The target was a META domain-containing protein from Curvibacter.

Target sequence: MVQRSFVRPRFRALPALLATATLLSACAQAPALPELSDTRWQGDGHPPTQLRLDASGQASGFGGCNRFSGRWRIEGGQLRLGPLATTRMMCLTPGGEQEGPFLASLEATRSARLEGGRLLLLDAQGQVLQTLQPAP

Starting nanobody, numbered sequentially along the chain: QVQLQESGGGLVQPGGSLRLSCAASGSTSSIFIAGWYRQAPGKQREPVAISDEGGRTEYAEPVKGRFTISRDNAQNKVYLQMNSLKPEDTAVYYCWLFFQDSFDESWGQGTQVTVSS

In silico complex, binder last:
């Protein structure tokens, strides 16, 4: 009759590896907006339109006839410009007729990207509203 | 700060000519847009001519073919050649400059043009 002594192995409580596999909050990875602070842009109008975006959140420029000013900001990952205020000079035609559409396109802007060194301003549907070149 | 000095106004007979000059001083920035505006008594100030950075020009309909805007960027001067002057061209003429770097405009004090027999 063989007696076998069994030593029971001591179990160790391992701390549960909380796989805090965090969903790394790649929160809403729309393409990142380009760096826009202290930038200057020029459109193709006659005379050319201009847009300045400064680091303080001021937007300013020339709409083809009048100066404009207002605010720009990033809000919920979207680029927002306006409301825009203008000076009230009388305009030459046809060149002055571009101003209304240009300013409206700025206020409709929701996104932007850089493409070949040009700034594309996009609406909420991703349609291109403006294609601007670096101003000198 | 930029200062604009207009010159070349005066009294002229119908069919005559004048050359207006506008000299800019105190600016280190280049002119982006140059223009001439005019204001007749009791009327709103109206645009006459503009010249953009690329040298493109635009004119008010009443002056097309008679007036020519030009600019000398090296001297920061802007000109308005006015030919075939008419009594309805009688006004105070203002130089207007928009500068590239400042995005600021400047106005001259105005020069009187009177077209009368």
């Amino acid at each position: 009759m063989v007696q076998r002594s069994f030593v029971r192995p001591r179990f160790r409580a391992l701390p549960a590896l909380l796989a805090t596999a965090t969903l790394l909050s790649a929160c809403a990875q729309a393409p990142a907006l380009p760096e826009l602070s202290d930038t200057r842009w020029q459109g193709d109008g006659h005379p050319p339109t201009q847009l300045r975006l400064d680091a303080s959140g001021q937007a300013s420029g020339f709409g083809g006839c009048n100066r404009f000013s207002g605010r720009w900001r990033i809000e919920g990952g979207q680029l927002r410009l306006g409301p825009l205020a203008t000076t009230r000079m009388m305009c030459l035609t046809p060149g002055g007729e571009q101003e209304g559409p240009f300013l409206a396109s700025l206020e409709a802007t929701r996104s932007a990207r850089l493409e070949g060194g040009r700034l594309l301003l996009l609406d909420a549907q991703g349609q291109v509203l403006q294609t601007l070149q670096p101003a000198p | 700060q930029v200062q604009l000095q207009e010159s070349g106004g005066g009294l002229v007979q119908p069919g005559g000519s004048l050359r207006l000059s506008c000299a800019a001083s105190g600016s280190t920035s280049s002119i982006f847009i140059a223009g001439w505006y005019r204001q007749a008594p009791g009327k709103q100030r109206e645009p006459v001519a503009i010249s953009d950075e690329g040298g493109r020009t635009e004119y008010a309909e009443p002056v097309k073919g008679r007036f020519t805007i030009s600019r000398d960027n090296a001297q920061n001067k802007v000109y308005l050649q006015m030919n075939s002057l008419k009594p309805e061209d009688t006004a105070v003429y203002y130089c207007w400059l928009f500068f590239q770097d400042s995005f600021d405009e400047s106005w001259g004090q105005g020069t009187q043009v009177t077209v009368s027999s």

All structures and binding outcomes here are computer predictions, not measurements.

The first design carried D101E and F103G in the binder's CDR3. Asp101 had made a salt bridge and a backbone hydrogen bond with the target's Arg40, while Phe103 had rested on Gln50, Arg52 and Gly61 and hydrogen-bonded through the backbone to Arg67. Predicted binding dropped far below the baseline, the best design so far and here the starting nanobody. No reliable pose emerged. Glutamate keeps the charge whereas glycine removes a whole side chain, so the missing ring was the likelier cause, though neither substitution was isolated.

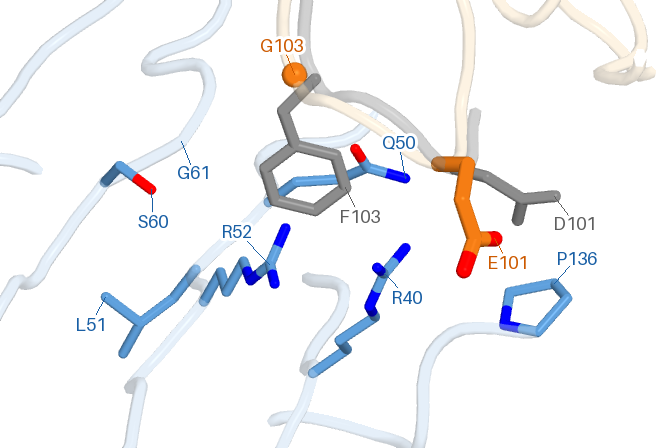
F103G and D101E near target Arg40, Gln50, Arg52 and Gly61, with old side chains gray, new ones orange and target residues blue. Each close-up shows one of several predicted models, with close polar atoms joined by dashes; a bond that most other predictions lack is treated as absent in the text.

The next design changed the same two binder residues, the Arg40 partner and the ring over Gly61, with D101N and F103W. With these in place, the binder was predicted to underperform the baseline by a wide margin, again without a credible pose. Asparagine cannot form a salt bridge and tryptophan may have been too bulky; either could have been responsible.

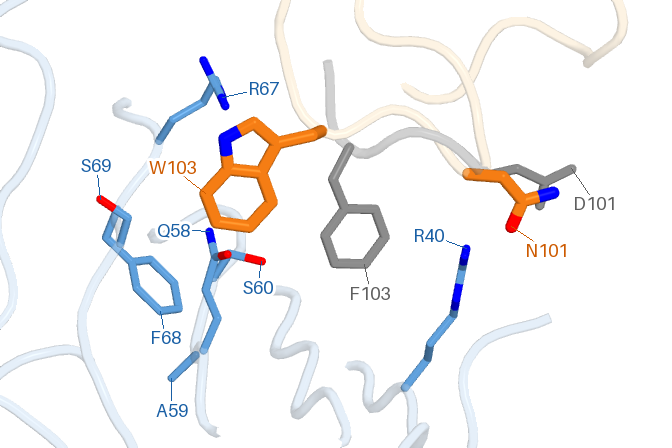
F103W and D101N with target Arg40, Ser60 and Arg67.

F103K alone then replaced the ring lying against the target's Gln50, Arg52 and Gly61. Modelled affinity fell steeply, and the binder could not be placed with confidence. A positive charge was probably a poor fit so near the target's arginines.

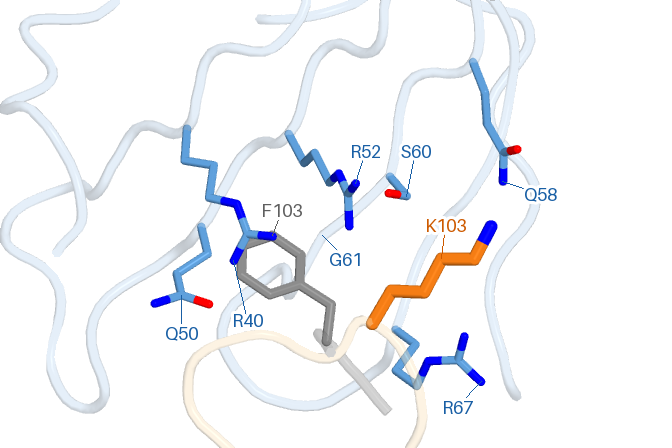
F103K among target Arg40, Gln50, Arg52, Gly61 and Arg67.

G54S, at a CDR2 position with no stable target contact, was paired with F103L at that same ring. Predicted binding went up, and this design became the baseline. Ser54 made no stable contact either. Leu103 packed on the target's Arg52 and Gly61, while the binder's Asp52 lost its contact with Pro48 and Glu105 lost its contact with Arg67. A smaller hydrophobic side chain may have seated the loop better, although a contribution from Ser54 could not be excluded.

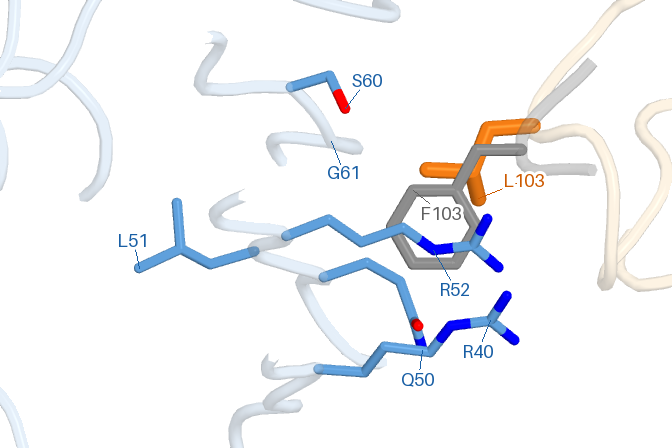
F103L beside target Gln50, Arg52 and Gly61.

I50G and R56E both altered CDR2, where Ile50 had packed on the target's Pro47 and Leu92, and Arg56 had lain against His46 and hydrogen-bonded to it. The resulting binder was predicted to do far worse than the baseline and had no dependable pose. Stripping away a hydrophobic contact and reversing a charge were both plausible causes.

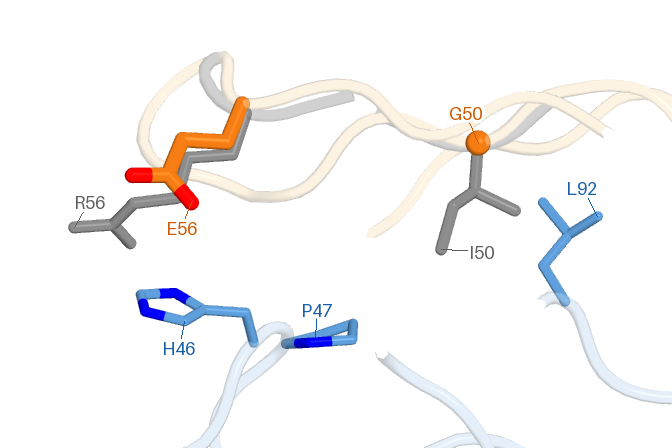
R56E and I50G near target His46, Pro47 and Leu92.

In CDR1, F32M and I33R replaced a phenylalanine touching the target's Pro48, Gln50 and Phe62 and an isoleucine touching Pro47 and Phe62. Computed affinity fell sharply, with no convincing arrangement of the complex. Proline and phenylalanine offer a nonpolar surface, which probably accepted a charged arginine poorly, and losing the binder's ring may have added to the cost.

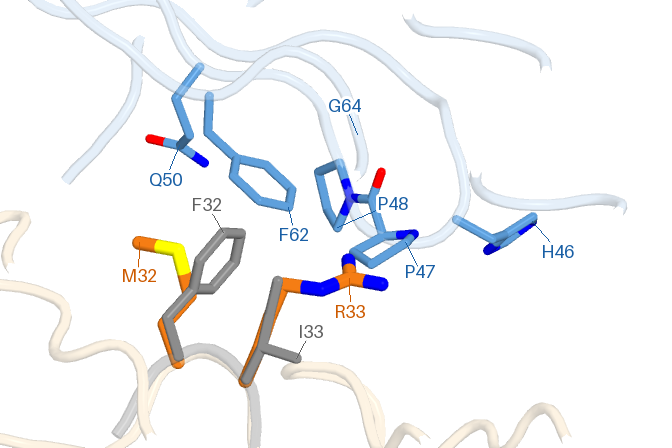
F32M and I33R facing target Pro47, Pro48, Gln50 and Phe62.

Y59T changed a CDR2 tyrosine that only grazed the target's Leu92. Predicted binding was essentially flat, so the baseline stayed. Threonine brushed Leu92 just as lightly, suggesting that this peripheral position contributed little.

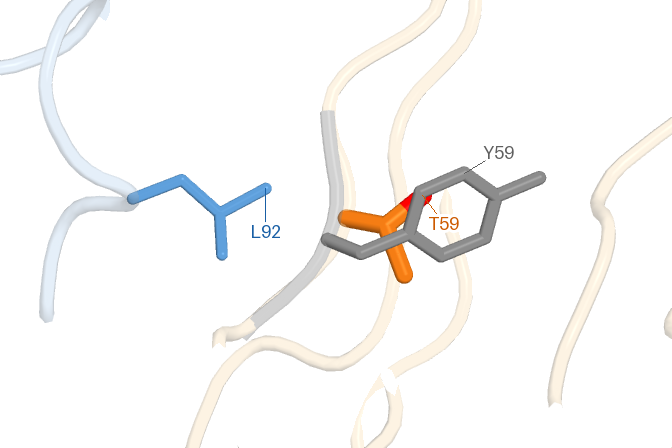
Y59T next to target Leu92.

I33L swapped the CDR1 isoleucine on the target's Pro47 and Phe62 for its isomer. With leucine in place, the binder was predicted to underperform the baseline. Leu33 touched the same residues, and the binder's Asp104 gained a salt bridge to Arg67, but its Asp52 came away from Pro47. Isoleucine branches closer to the backbone, and that shape may have fitted better. An added salt bridge did not guarantee a better prediction.

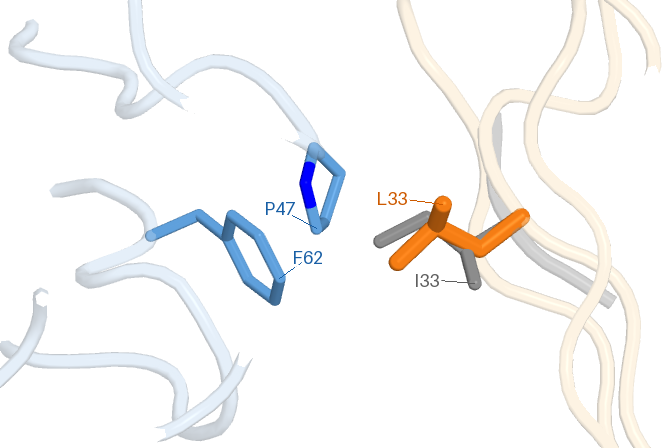
I33L against target Pro47 and Phe62.

L103Y put an aromatic ring where leucine had packed on the target's Arg52 and Gly61. Modelled affinity fell. Tyr103 kept those contacts and also reached Gln50, but the backbone hydrogen bond that the baseline's Asp101 made to Arg52 disappeared. The larger side chain seemed to gain surface at the expense of the loop's fit.

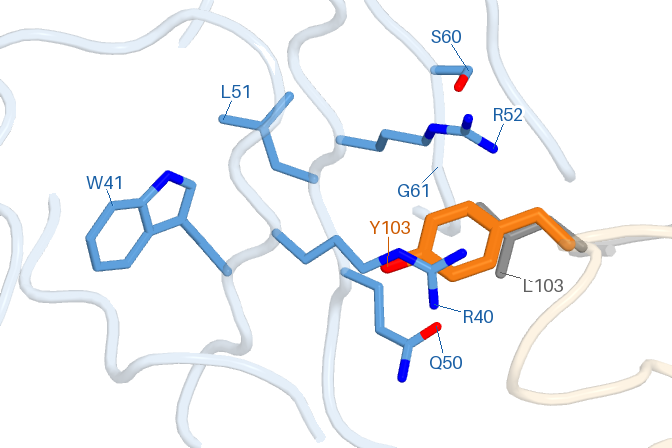
L103Y with target Arg40, Gln50, Arg52 and Gly61.

R56G and E58Q came next in CDR2. Arg56 had packed on and hydrogen-bonded to the target's His46, while Glu58 had touched Leu92 and hydrogen-bonded to the backbone of Gly95. Predicted binding was down against the baseline. Gly56 hardly reached His46. Gln58 kept the glutamate's contacts and added a hydrogen bond to the His46 backbone, and the binder's Asp52 also bonded to His46. These polar contacts may not have made up for the arginine's packing, though the lost charge at position 58 could also have mattered.

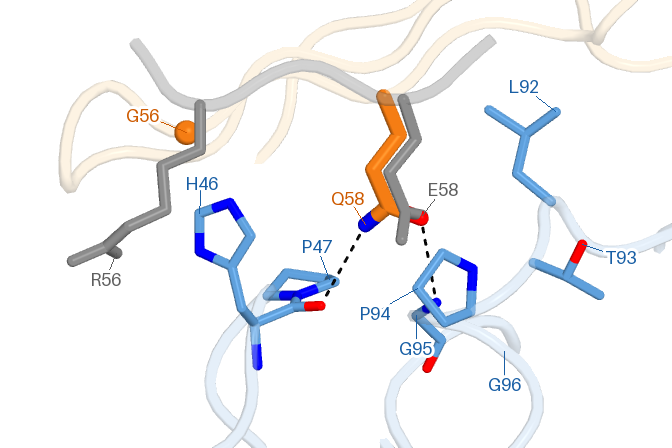
E58Q and R56G near target His46, Leu92 and Gly95.

Y59F, at the tyrosine skimming the target's Leu92, was combined with L103I, at the leucine on Arg52 and Gly61. This binder was predicted to fall far short of the baseline, and no trustworthy pose was found. Since position 59 had tolerated threonine, suspicion fell on Ile103, whose branching near the backbone might have strained the loop.

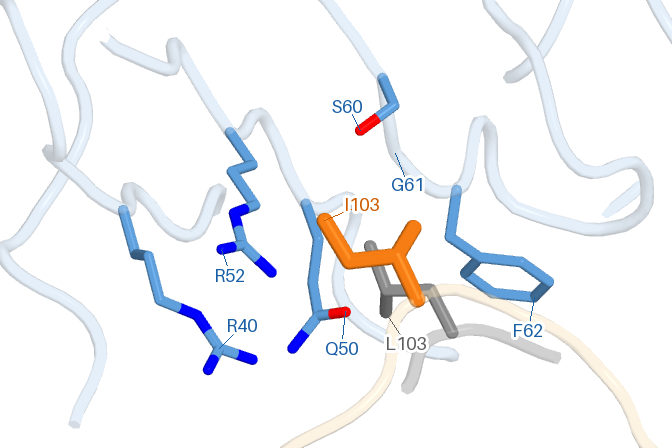
L103I near target Gln50, Arg52 and Gly61.

Y59L revisited that light contact with the target's Leu92, and W96F shrank a CDR3 tryptophan resting on Met89. Computed affinity held about steady, and neither substitution was kept. Leu59 remained marginal and Phe96 had no persistent contact. Elsewhere, the binder's Tyr37 gained a hydrogen bond to the Met90 backbone, Asp52 regained Pro48, and Glu105 formed a salt bridge with Arg67. These gains may have offset the lost packing.

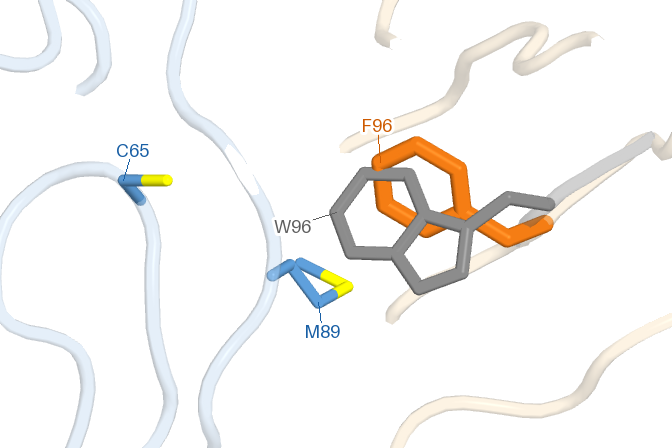
W96F near target Cys65 and Met89.

D52E and D101E each lengthened an acidic side chain by one carbon. The binder's Asp52 had packed on the target's Pro47, and Asp101 had made a backbone hydrogen bond to Arg52. Predicted binding rose, and both substitutions entered the baseline. The glutamates kept those contacts, while the binder's Glu58 picked up Thr93, Trp96 picked up Phe62, and Ser102 gained a backbone hydrogen bond to Arg52. The loops may have settled more closely, but the credit could not be divided. The result also supported glycine as the main problem in the first design.

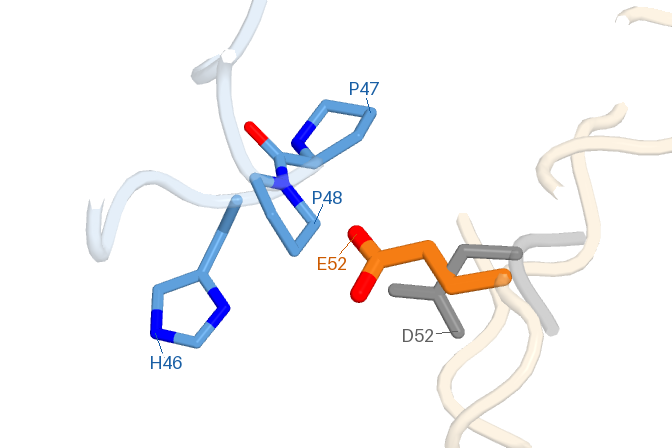
D52E beside target His46, Pro47 and Pro48.

S102N changed the CDR3 serine that now made a backbone hydrogen bond to the target's Arg52. With asparagine in place, the binder was predicted to roughly match the baseline, which was retained. Asn102 had only slight contact with Arg52, but neighboring Glu101 gained a backbone hydrogen bond to Arg40, so the loop apparently traded one interaction for another.

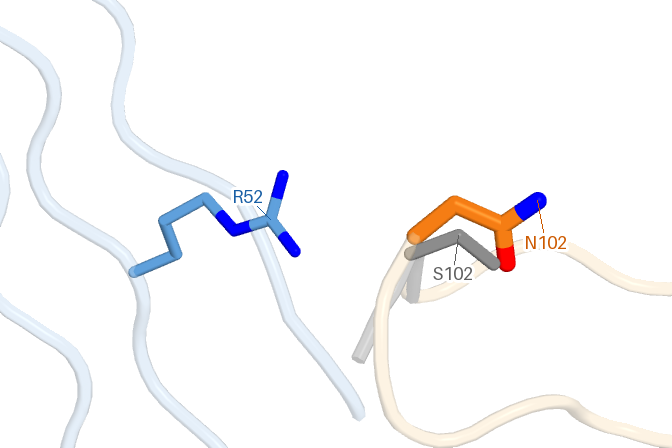
S102N alongside target Arg52.

F98L replaced a CDR3 ring lying on the target's Phe62 and Arg67. Modelled affinity rose, and the substitution was carried forward. Leu98 kept both contacts. The binder's Gln100 gained a backbone hydrogen bond to Arg52, Leu103 packed on Gly61, and Glu58 exchanged its Thr93 contact for a hydrogen bond to the Gly95 backbone. As the only substitution, F98L earned the credit, perhaps because a smaller hydrophobic group let CDR3 sit closer.

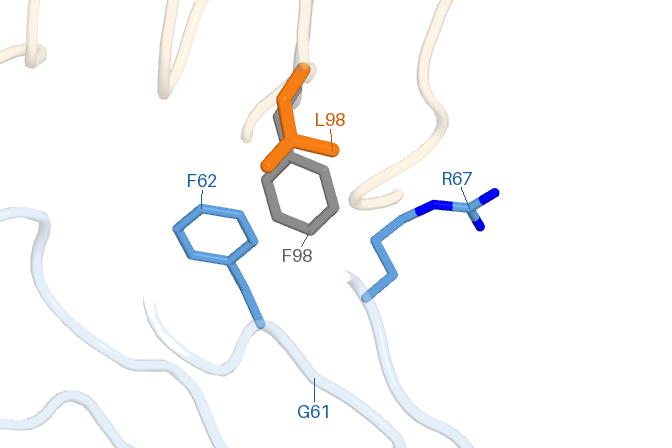
F98L with target Gly61, Phe62 and Arg67.

S102G and L103F altered adjacent CDR3 residues: a serine by then scarcely touching the target's Arg52, and a leucine covering Gln50, Arg52 and Gly61. Predicted binding was lower than the baseline's. Gly102 stayed marginal and Phe103 covered the same patch. However, the binder's Glu101 lost its backbone hydrogen bond to Arg52, Glu58 lost its bond to Gly95, and Glu52 left Pro48. The loss at position 101 echoed L103Y and pointed to the ring, though glycine's flexibility may have contributed.

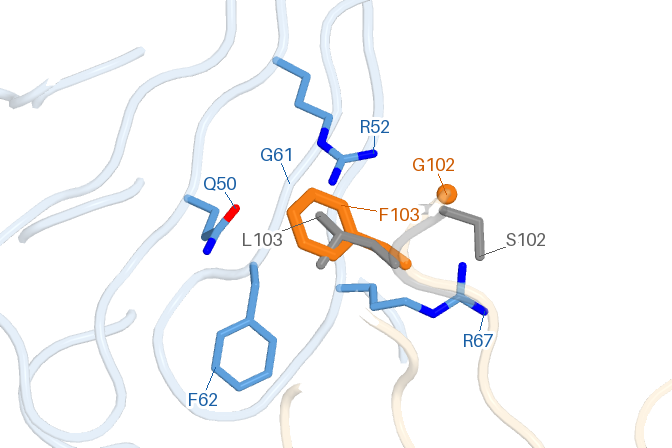
L103F and S102G near target Gln50, Arg52 and Gly61.

R56K replaced the CDR2 arginine packed on the target's His46, and L103Y replaced the leucine on Gln50, Arg52 and Gly61. With both in place, the binder was predicted to underperform the baseline badly. Lys56 still touched His46, and Tyr103 kept leucine's contacts while adding a hydrogen bond to Gln50 and a backbone one to Arg67. Yet the pose shifted, separating the binder's Glu46 from Met90 and Glu52 from Pro48, and breaking Gln100's backbone bond to Arg52. Tyrosine had already been unfavorable alone and may have displaced the binder, but lysine's share remained unknown.

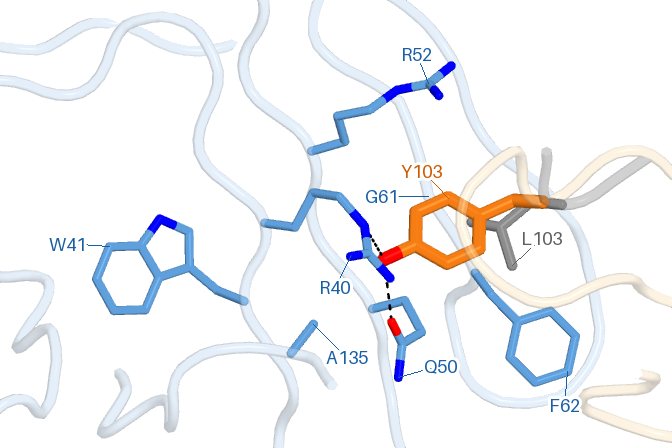
L103Y among target Arg40, Gln50, Arg52, Gly61 and Phe62.

The best design overall carried D52E, G54S, F98L, D101E and L103 in place of the original phenylalanine (F103L). It had a confidently modelled interface and was predicted to bind far better than the starting nanobody.

Final sequence: QVQLQESGGGLVQPGGSLRLSCAASGSTSSIFIAGWYRQAPGKQREPVAISEESGRTEYAEPVKGRFTISRDNAQNKVYLQMNSLKPEDTAVYYCWLLFQESLDESWGQGTQVTVSS

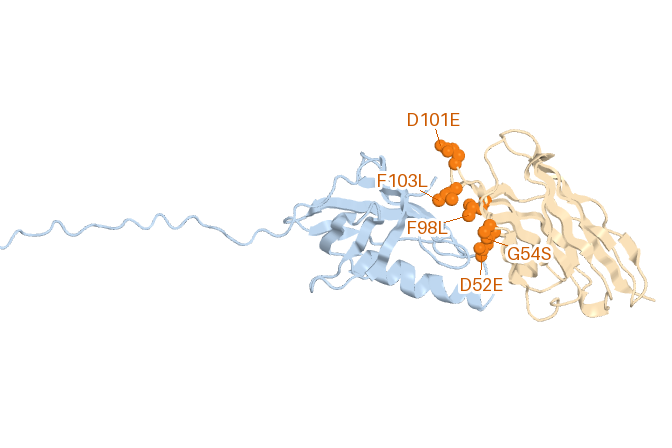
The final complex, with the target pale blue, the binder pale orange and side chains that differ from the start shown as orange spheres.

For this target, the predictions favored a CDR3 with moderately sized hydrophobic side chains: Leu98 on the target's Phe62 and Arg67, and Leu103 on Gln50, Arg52 and Gly61. Position 103 appeared especially selective, since designs with glycine, lysine, isoleucine or an aromatic ring there all trailed those with leucine. Around these leucines, the binder's Glu101 and Glu105 formed salt bridges with Arg40 and Arg67, and Gln100 and Glu101 made backbone hydrogen bonds to Arg52.

On the target's Pro47, Pro48 and Phe62, the favored design kept nonpolar Phe32, Ile33 and Ile50, with Glu52 alongside. Arg56 lay on His46, and Glu58 reached Leu92 and Gly95. Of these positions, only 33 was tested alone, and even leucine was disfavored there. The binder's framework residues Tyr37, Gln44, Glu46, Pro47 and Trp107 covered the target's Met89 to Leu92 but were never varied. Binder positions 59, 96 and 102 tolerated some changes without predicted gain.

The predictions argued against positive charge at binder position 103 and, less directly, at 33, and against glycine where a side chain had supplied packing. They also discouraged extra bulk at 98 and 103, even when it brought new contacts, because the fit of the surrounding loop seemed to matter more.